A minibinder against a YCII-related domain protein

The target was a YCII-related domain-containing protein from an Actinomycetes bacterium: MKFMLLIYGDESAAAHATPEQMQAEGAAYEVFTQSIVASGQFLDGDPFLPTSTATTVQVRDGRTETNEGPAVKSDPQLTAYYKVEAESPEAAAEMATRVPGVHYGSIEIRPVMTFD

The starting design was a helical minibinder of 67 residues: IPPAYPYLLFVFELAKLKDPDDKARLRAAINRVFEAVLAGASEEEIDRRSDEFLEVARELVEKRRRQ

In silico complex, binder last:
Amino acid sequence: MKFMLLIYGDESAAAHATPEQMQAEGAAYEVFTQSIVASGQFLDGDPFLPTSTATTVQVRDGRTETNEGPAVKSDPQLTAYYKVEAESPEAAAEMATRVPGVHYGSIEIRPVMTFD
Amino acid sequence: IPPAYPYLLFVFELAKLKDPDDKARLRAAINRVFEAVLAGASEEEIDRRSDEFLEVARELVEKRRRQ
């Protein structure tokens, strides 16, 4: 089964992190990410730029509306994602507990529609 | 990613590489950034090494797309 792990965190905390804090967070993410690469469960993943770089587009009554920022103004913000293979929703939840950001943010687990 | 967050980009790009030489090249570039940070180098020097890392990452992404 395929799942998205959506990582929500405070992007302002990241903007104010010291070099040492950035290195420690990066090292923790490297350990987690390499563990799921080694198990063959990593399919894809990317960190996002700040929500101030997002653009939201919609068409209403034939009018294109474009706004700065994300469509959903969450607190904390969506900061990164993984796409993973896991045997079950329970296995995906166990994997999510190993994401470093689970301790100071939240991991939203979304099953991906597949043909299996 | 702003130059202040190159390690997260490194983590995700490293996970996508299969060639050990490409992995080593990407790690060498990020290590130059962290060497400058730990040595207390100027913001200008850290930015310069961050830009060097981003160039390596871009090349490896383009290489991946051709394969």
């Amino acid at each position: 089964m395929k799942f998205m792990l959506l990582i929500y965190g405070d992007e302002s905390a990241a903007a104010h992190a010291t070099p040492e804090q950035m290195q420690a967070e990066g090292a923790a993410y490297e350990v987690f990410t390499q563990s799921i690469v080694a198990s063959g469960q990593f399919l894809d993943g990317d960190p996002f730029l700040p929500t101030s770089t997002a653009t939201t587009v919609q068409v209403r009554d034939g009018r294109t509306e474009t706004n700065e920022g994300p469509a959903v103004k969450s607190d904390p913000q969506l900061t990164a994602y993984y796409k993973v293979e896991a045997e079950s929703p329970e296995a995906a939840a166990e994997m999510a507990t190993r994401v470093p950001g689970v301790h100071y943010g939240s991991i939203e687990i979304r099953p991906v529609m597949t043909f299996d | 990613i702003p130059p202040a967050y190159p390690y997260l980009l490194f983590v995700f790009e490293l996970a996508k590489l299969k060639d050990p030489d490409d992995k080593a090249r990407l790690r060498a570039a990020i290590n130059r950034v962290f060497e400058a940070v730990l040595a207390g180098a100027s913001e200008e020097e850290i930015d310069r090494r961050s830009d060097e890392f981003l160039e390596v990452a871009r090349e490896l992404v383009e290489k991946r797309r051709r394969q």

The site combined a target helix, bearing Gln23, Tyr29, Glu30 and Thr33, with loop residue Phe42 and a strand running from Asp44 to Pro47. The binder laid its first helix across this surface, with its second alongside. All structures and binding effects described here were computed and await experimental testing. Each round began from the working design, the best found up to that point.

The first round combined Pro2Phe, Ala15Asp and Leu38Gln. Binder Pro2 had no stable contact, Ala15 rested on target Phe42, and Leu38 grazed target Gln23. The working design was predicted to remain by far the better binder. The variant could not be placed reliably. A carboxylate beside an aromatic ring was a plausible liability, though not one tested alone.

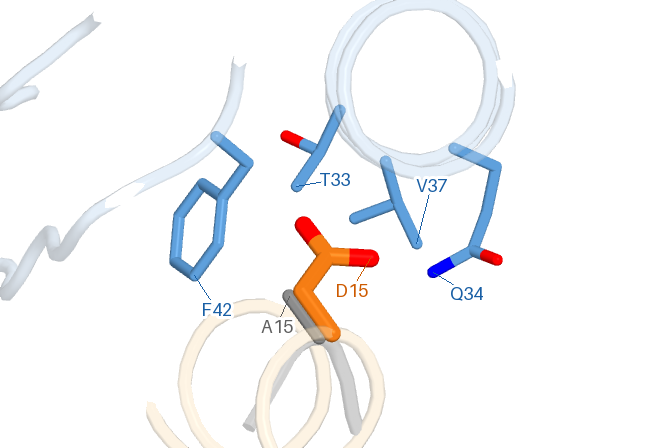
Ala15Asp overlaid on the earlier pose near target Thr33, Gln34, Val37 and Phe42, with the old side chain gray, the new one orange and target residues blue. Here and below, any dashes link polar atoms that lie close in one sampled model; the text counts only contacts that most of the models share.

Round two tried Tyr7Arg. The tyrosine lay against target Gln23, Gly26 and Ala27 and hydrogen-bonded to Glu30. Once arginine was introduced, the predicted interaction persisted about as before, and the replacement was not kept. Arginine covered target Gly26 and bonded to Gln23 instead, suggesting that another long side chain could serve here.

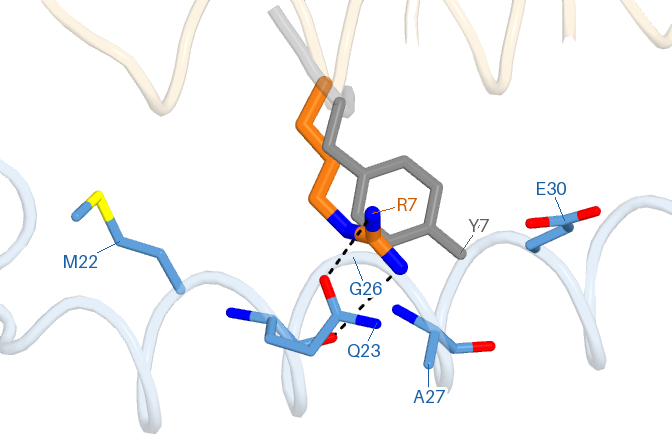
Tyr7Arg beside target Gln23, Gly26, Ala27 and Glu30.

Round three brought together Tyr7Asp, Phe12Asn and Leu14Tyr. Binder Tyr7 lay along the target helix, Phe12 covered target Gly45, Asp46, Pro47 and Tyr82, and Leu14 brushed target Glu30 and Gln34. This variant was predicted to bind far more loosely. No dependable pose emerged, perhaps because short polar groups could not replace the surface that the aromatic rings had buried.

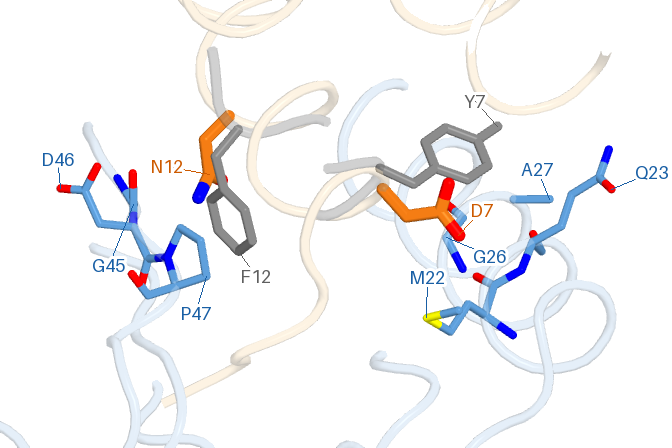
Phe12Asn and Tyr7Asp overlaid on the earlier pose near target Gln23, Gly26, Asp46 and Pro47.

Round four placed Leu14Thr at the light contact with target Glu30 and Gln34, and Ala15Thr opposite target Phe42. With both present, the modelled hold loosened greatly. Binder Thr14 made no lasting contact, while Thr15 met target Thr33 and Phe42. Binder Val11 lost target Tyr29, and Lys16 lost Phe42. Threonine, branched close to the backbone and less suited to helices, may have disturbed the fit.

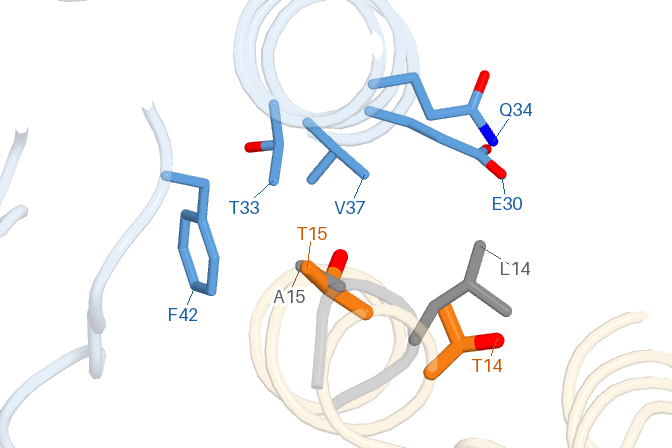
Ala15Thr and Leu14Thr near target Glu30, Thr33, Gln34 and Phe42.

Round five paired Val11Phe with Leu14Val. Val11 sat among target Tyr29, Glu30 and Thr33, with Leu14 at the margin. When these were applied, predicted binding weakened. Binder Phe11 met target Gly26 and Glu30 but left Tyr29 and Thr33, and Val14 only grazed target Gln34. Binder Tyr7 lost its bond to Glu30, although Ala4 and Tyr5 reached target Ala14 and Pro50, respectively. The ring was probably too large for the valine's niche.

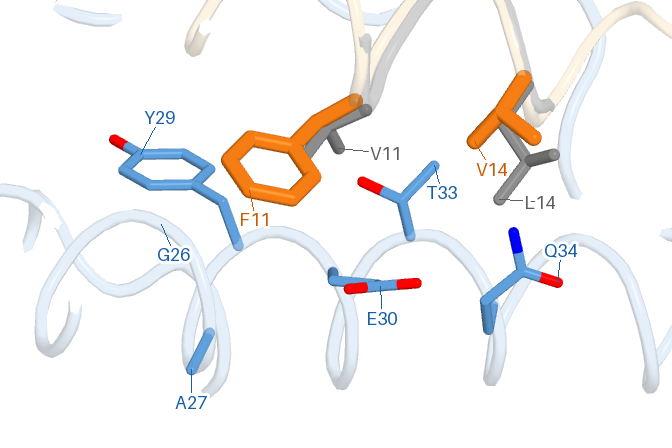
Val11Phe and Leu14Val near target Gly26, Tyr29, Glu30 and Thr33.

Round six tested Lys16Asn. The lysine leaned on target Phe42, formed salt bridges with Asp44 and Asp46, and hydrogen-bonded to the Gly45 backbone. The working design was expected to bind much better than this variant, for which no trustworthy pose was found. Short, neutral asparagine presumably lacked both the reach and the charge that this acidic patch required.

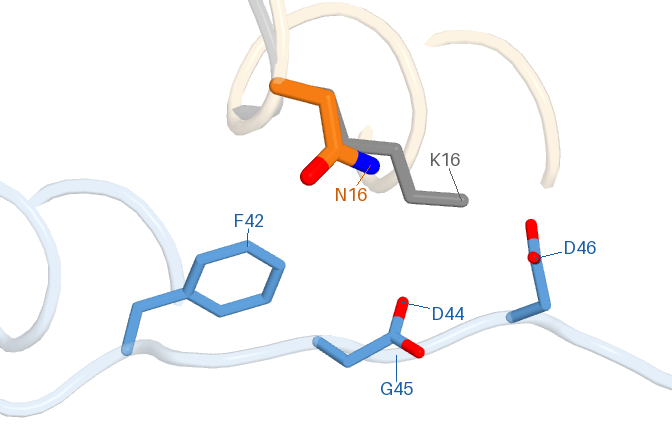
Lys16Asn opposite target Phe42, Asp44, Gly45 and Asp46.

Round seven introduced Phe10Asn, where the ring skimmed target Glu30, and Val11Ile, in the niche beside target Tyr29 and Thr33. The computed interaction weakened sharply. Binder Asn10 still skimmed Glu30, Ile11 kept the valine's partners and added target Gly26, and Tyr7 lost its bond to Glu30. These modest shifts did not explain so large a decline.

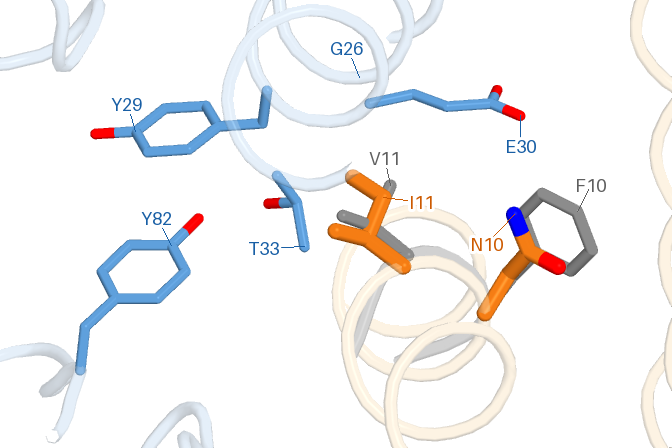
Val11Ile and Phe10Asn near target Gly26, Tyr29, Glu30 and Thr33.

Round eight joined Tyr7Arg with Leu8Asn and Asn31Asp. Binder Tyr7 lined the target helix, Leu8 lay against target Tyr29 and Pro47, and Asn31 had no regular partner. The prediction was for much looser binding, and the pose became uncertain. Since Tyr7Arg alone had been tolerated, suspicion fell on the other replacements, particularly the amide placed between nonpolar rings.

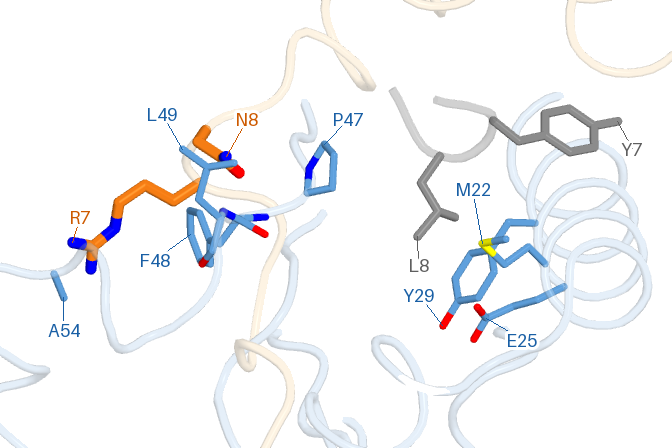
Tyr7Arg and Leu8Asn overlaid on the earlier pose near target Met22, Tyr29 and Pro47.

Round nine made Tyr5Val, at a position without stable contacts, and Ala15Tyr, opposite target Phe42. With this pair in place, the predicted hold slackened greatly. Binder Val5 remained unengaged, while Tyr15 left Phe42 for target Glu30, Thr33, Gln34 and Val37. The ring may have turned aside for lack of room.

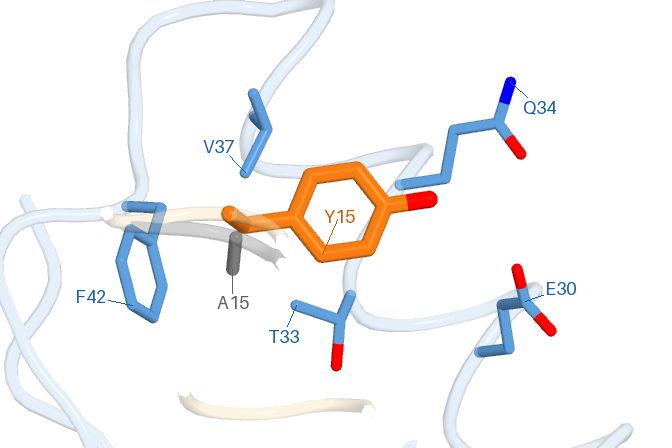
Ala15Tyr among target Glu30, Thr33, Gln34, Val37 and Phe42.

Round ten combined Ala4Val, Leu9His and Phe12Tyr. Binder Ala4 rested on target Met22, Leu9 brushed target Pro47, and Phe12 covered the strand around Gly45. Modelled binding became far weaker, and the pose changed. Binder Tyr12 now lay against target Ala14, Ala17, Met22 and Glu25, hydrogen-bonding to the last. Val4 grazed target Glu30 and Thr33, and His9 grazed Met22. The original fit may have lacked space for the added hydroxyl or the larger valine.

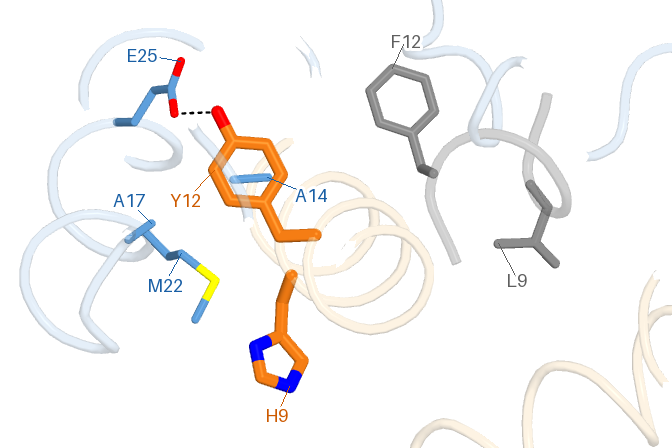
Phe12Tyr and Leu9His, with the old binder overlaid on the new pose, near target Ala14, Ala17, Met22 and Glu25.

Round eleven made Phe34Met and Leu38Phe in the second helix. Phe34 pressed on target Gln23, which Leu38 only brushed. The variant was predicted to outperform the working design and took its place. Binder Met34 scarcely reached Gln23, but Phe38 spread over target Pro19, Glu20 and Gln23. Binder Ala4 also gained target Ala14, and Tyr5 gained Pro50. Moving the ring one turn along the helix may have covered this surface better, though neither replacement was tested alone.

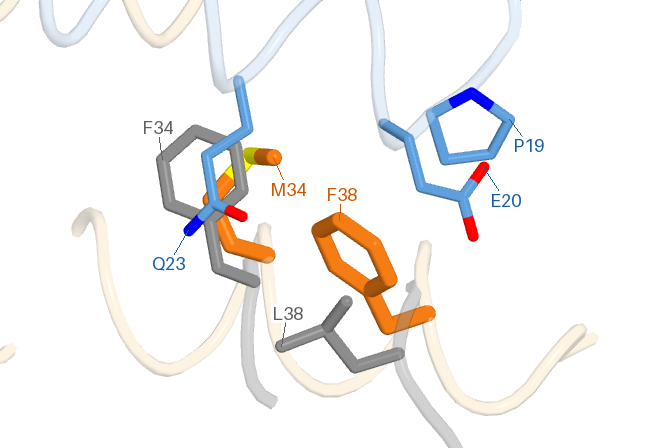
Leu38Phe and Phe34Met beside target Pro19, Glu20 and Gln23.

Round twelve tried Tyr5Trp, Leu8Phe and Arg27His. Binder Tyr5 now rested on target Pro50, Leu8 lightly touched target Pro47, and Arg27 formed a salt bridge with target Glu30. Once these were introduced, the predicted interaction weakened severely, leaving no credible pose. Crowding by the larger rings, loss of the charge pair, or both could have been responsible.

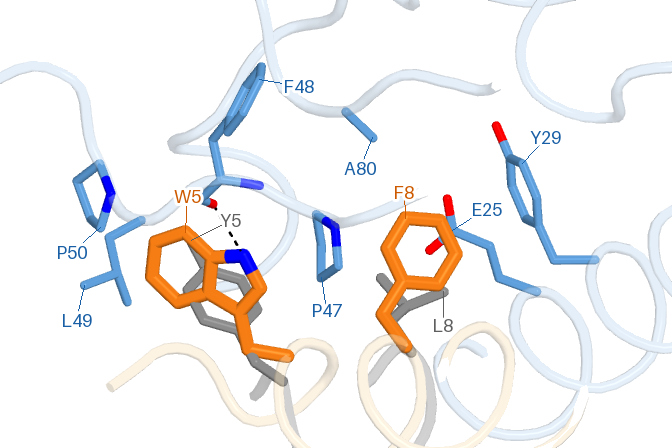
Tyr5Trp and Leu8Phe near target Tyr29, Pro47 and Pro50.

Round thirteen tested Pro6Val, at a first-helix position with no stable target contact. The variant was predicted to bind more tightly and became the working design. Valine likewise stayed clear of the target, but binder Val37 gained target Met22. The benefit was probably indirect: removing proline restores a backbone amide hydrogen and may have let the helix settle differently.

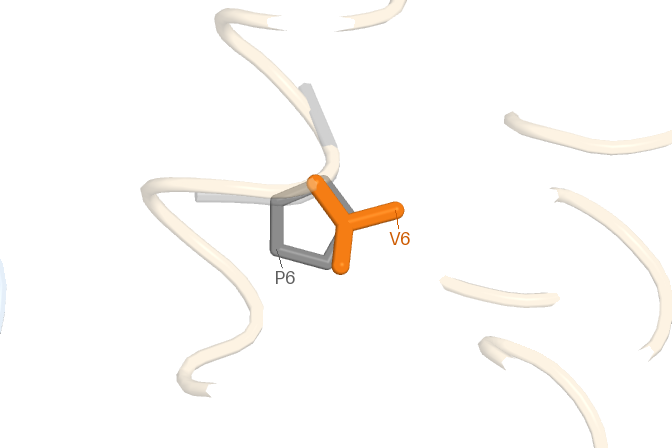
Pro6Val, with no target residue close enough to be drawn.

Round fourteen introduced Lys23Met, Ile30Leu and Val61Arg, all at binder positions without regular target contacts. With these present, the modelled hold tightened, and all were carried forward. Met23 and Leu30 stayed off the interface, while Arg61, in the third helix, just reached target Asp46. Binder Tyr7 gained a hydrogen bond to target Gln23, and Val37 lost Met22. Charge attraction or better internal packing may have helped, but the contacts did not settle the cause.

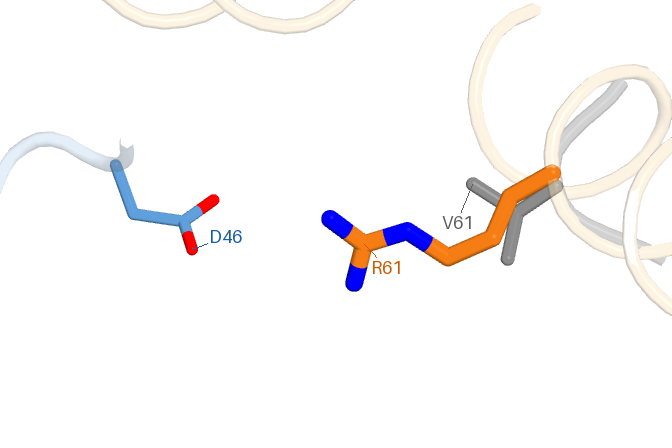
Val61Arg near target Asp46.

Round fifteen made Tyr7Phe, Leu9Gln and Arg61Lys. Binder Tyr7 lay on target Gln23 and Gly26, bonding to the former, while Leu9 and Arg61 grazed target Pro47 and Asp46, respectively. Predicted binding was essentially unchanged, and the working design stayed. Phe7 preserved the packing without the bond, Gln9 still brushed Pro47, and Lys61 made no lasting contact. The tyrosine hydroxyl thus appeared dispensable.

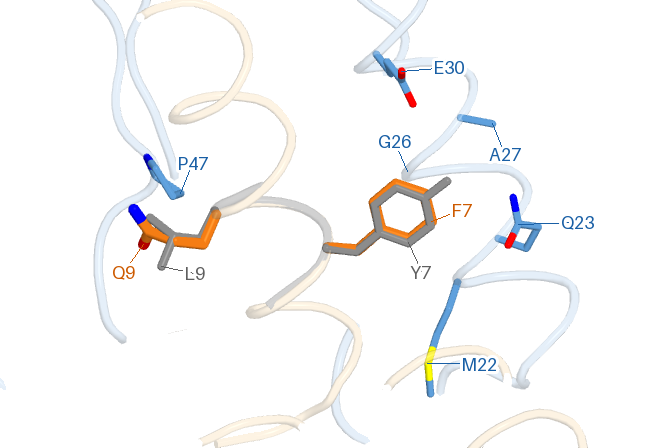
Tyr7Phe and Leu9Gln near target Gln23, Gly26 and Pro47.

Round sixteen tested Ala15Tyr alone, where alanine still rested on target Phe42. The working design was predicted to remain the better binder. The tyrosine again left Phe42, meeting target Thr33, Gln34 and Val37, while binder Tyr7 and Phe10 came against target Glu30. The extra contacts apparently could not compensate for the close fit that a methyl group allowed.

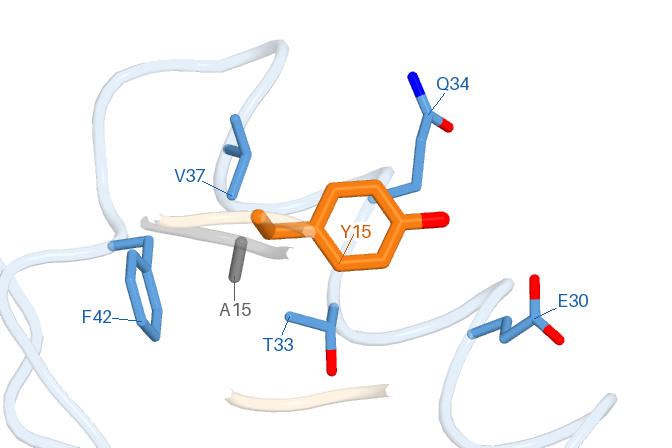
Ala15Tyr beside target Thr33, Gln34, Val37 and Phe42.

Round seventeen tried Tyr5Asp, where the ring lay against target Ala14 and Pro50. With aspartate introduced, the computed interaction remained about the same, and the replacement was not adopted. Asp5 only skimmed Ala14, so the ring's packing at this edge seemed to contribute little.

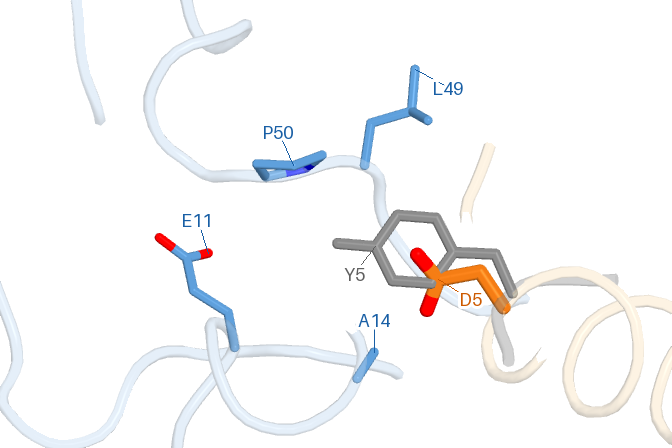
Tyr5Asp near target Ala14 and Pro50.

Round eighteen combined Val11Arg, Ala28Glu and Phe38Arg. Binder Val11 occupied its niche, Ala28 had no stable contact, and Phe38 covered target Pro19, Glu20 and Gln23. Binding was predicted to be far looser. Arg11 retained only target Tyr29, Arg38 just brushed Gln23, and Glu28 remained unengaged. Binder Met34 gained target Met22, but Tyr7 lost its bond to Gln23. Despite nearby glutamates, the arginines formed no salt bridges, and a long charged chain probably suited the valine's niche poorly.

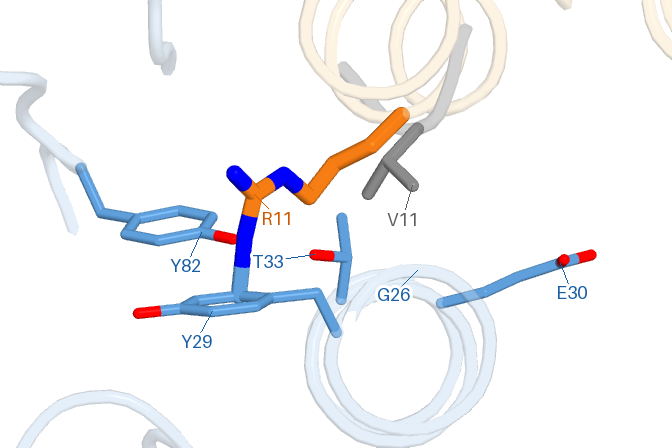
Val11Arg near target Tyr29, Glu30 and Thr33.

Round nineteen paired Val37Ile with Phe38Gly. Both original residues touched target Pro19, and Phe38 also covered Glu20 and Gln23. The predicted hold stayed roughly level, and the working design was retained. Gly38 only grazed Pro19, but Ile37 covered it and, along with binder Met34, reached target Met22. Binder Tyr7 gained target Ala27 and switched its hydrogen bond from Gln23 to Glu30. This repacking may have offset the missing ring.

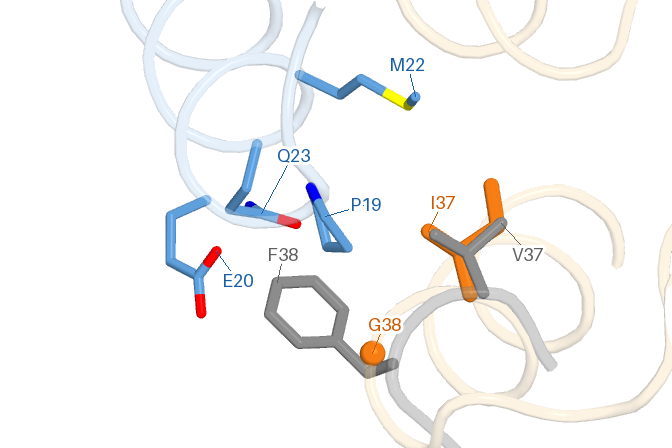
Val37Ile and Phe38Gly near target Pro19, Glu20, Met22 and Gln23.

The best design was that of round fourteen, carrying Pro6Val, Lys23Met, Ile30Leu, Phe34Met, Leu38Phe and Val61Arg. It had a confidently modelled interface and was predicted to bind far better than the start: IPPAYVYLLFVFELAKLKDPDDMARLRAALNRVMEAVFAGASEEEIDRRSDEFLEVARELREKRRRQ

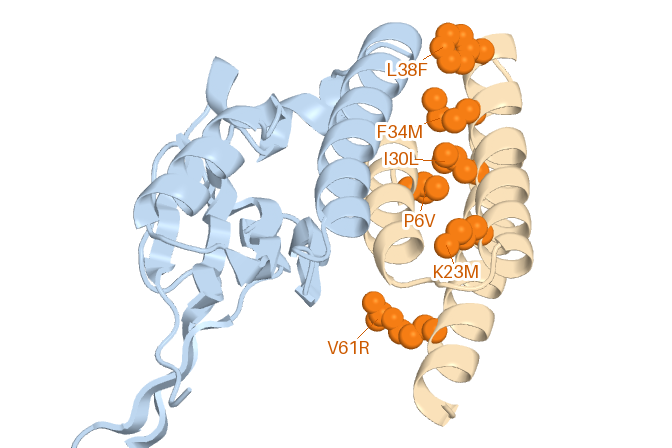
The final complex, with the target pale blue, the binder pale orange and side chains that differ from the start as orange spheres.

The predictions favored preserving the binding face of the first helix. The clearest preferences, each tested alone, were for the long, positive Lys16 against target Asp44, Gly45 and Asp46, and the small Ala15 against target Phe42. Evidence from combined replacements also supported a compact Val11 between target Tyr29 and Thr33, a nonpolar Phe12 over target Pro47 and Tyr82, an aliphatic Leu8 beside Tyr29, and a positive Arg27 opposite target Glu30. Binder position 7 accepted an aromatic ring or arginine over target Gly26, and position 5 tolerated aspartate.

Predicted gains came from around this core: valine in place of binder Pro6, a set of replacements largely off the interface, and second-helix packing near target Pro19 and Gln23, where more than one nonpolar arrangement served. The predictions argued against added bulk at binder positions 11 and 15, and against short polar residues at 8, 12 and 16.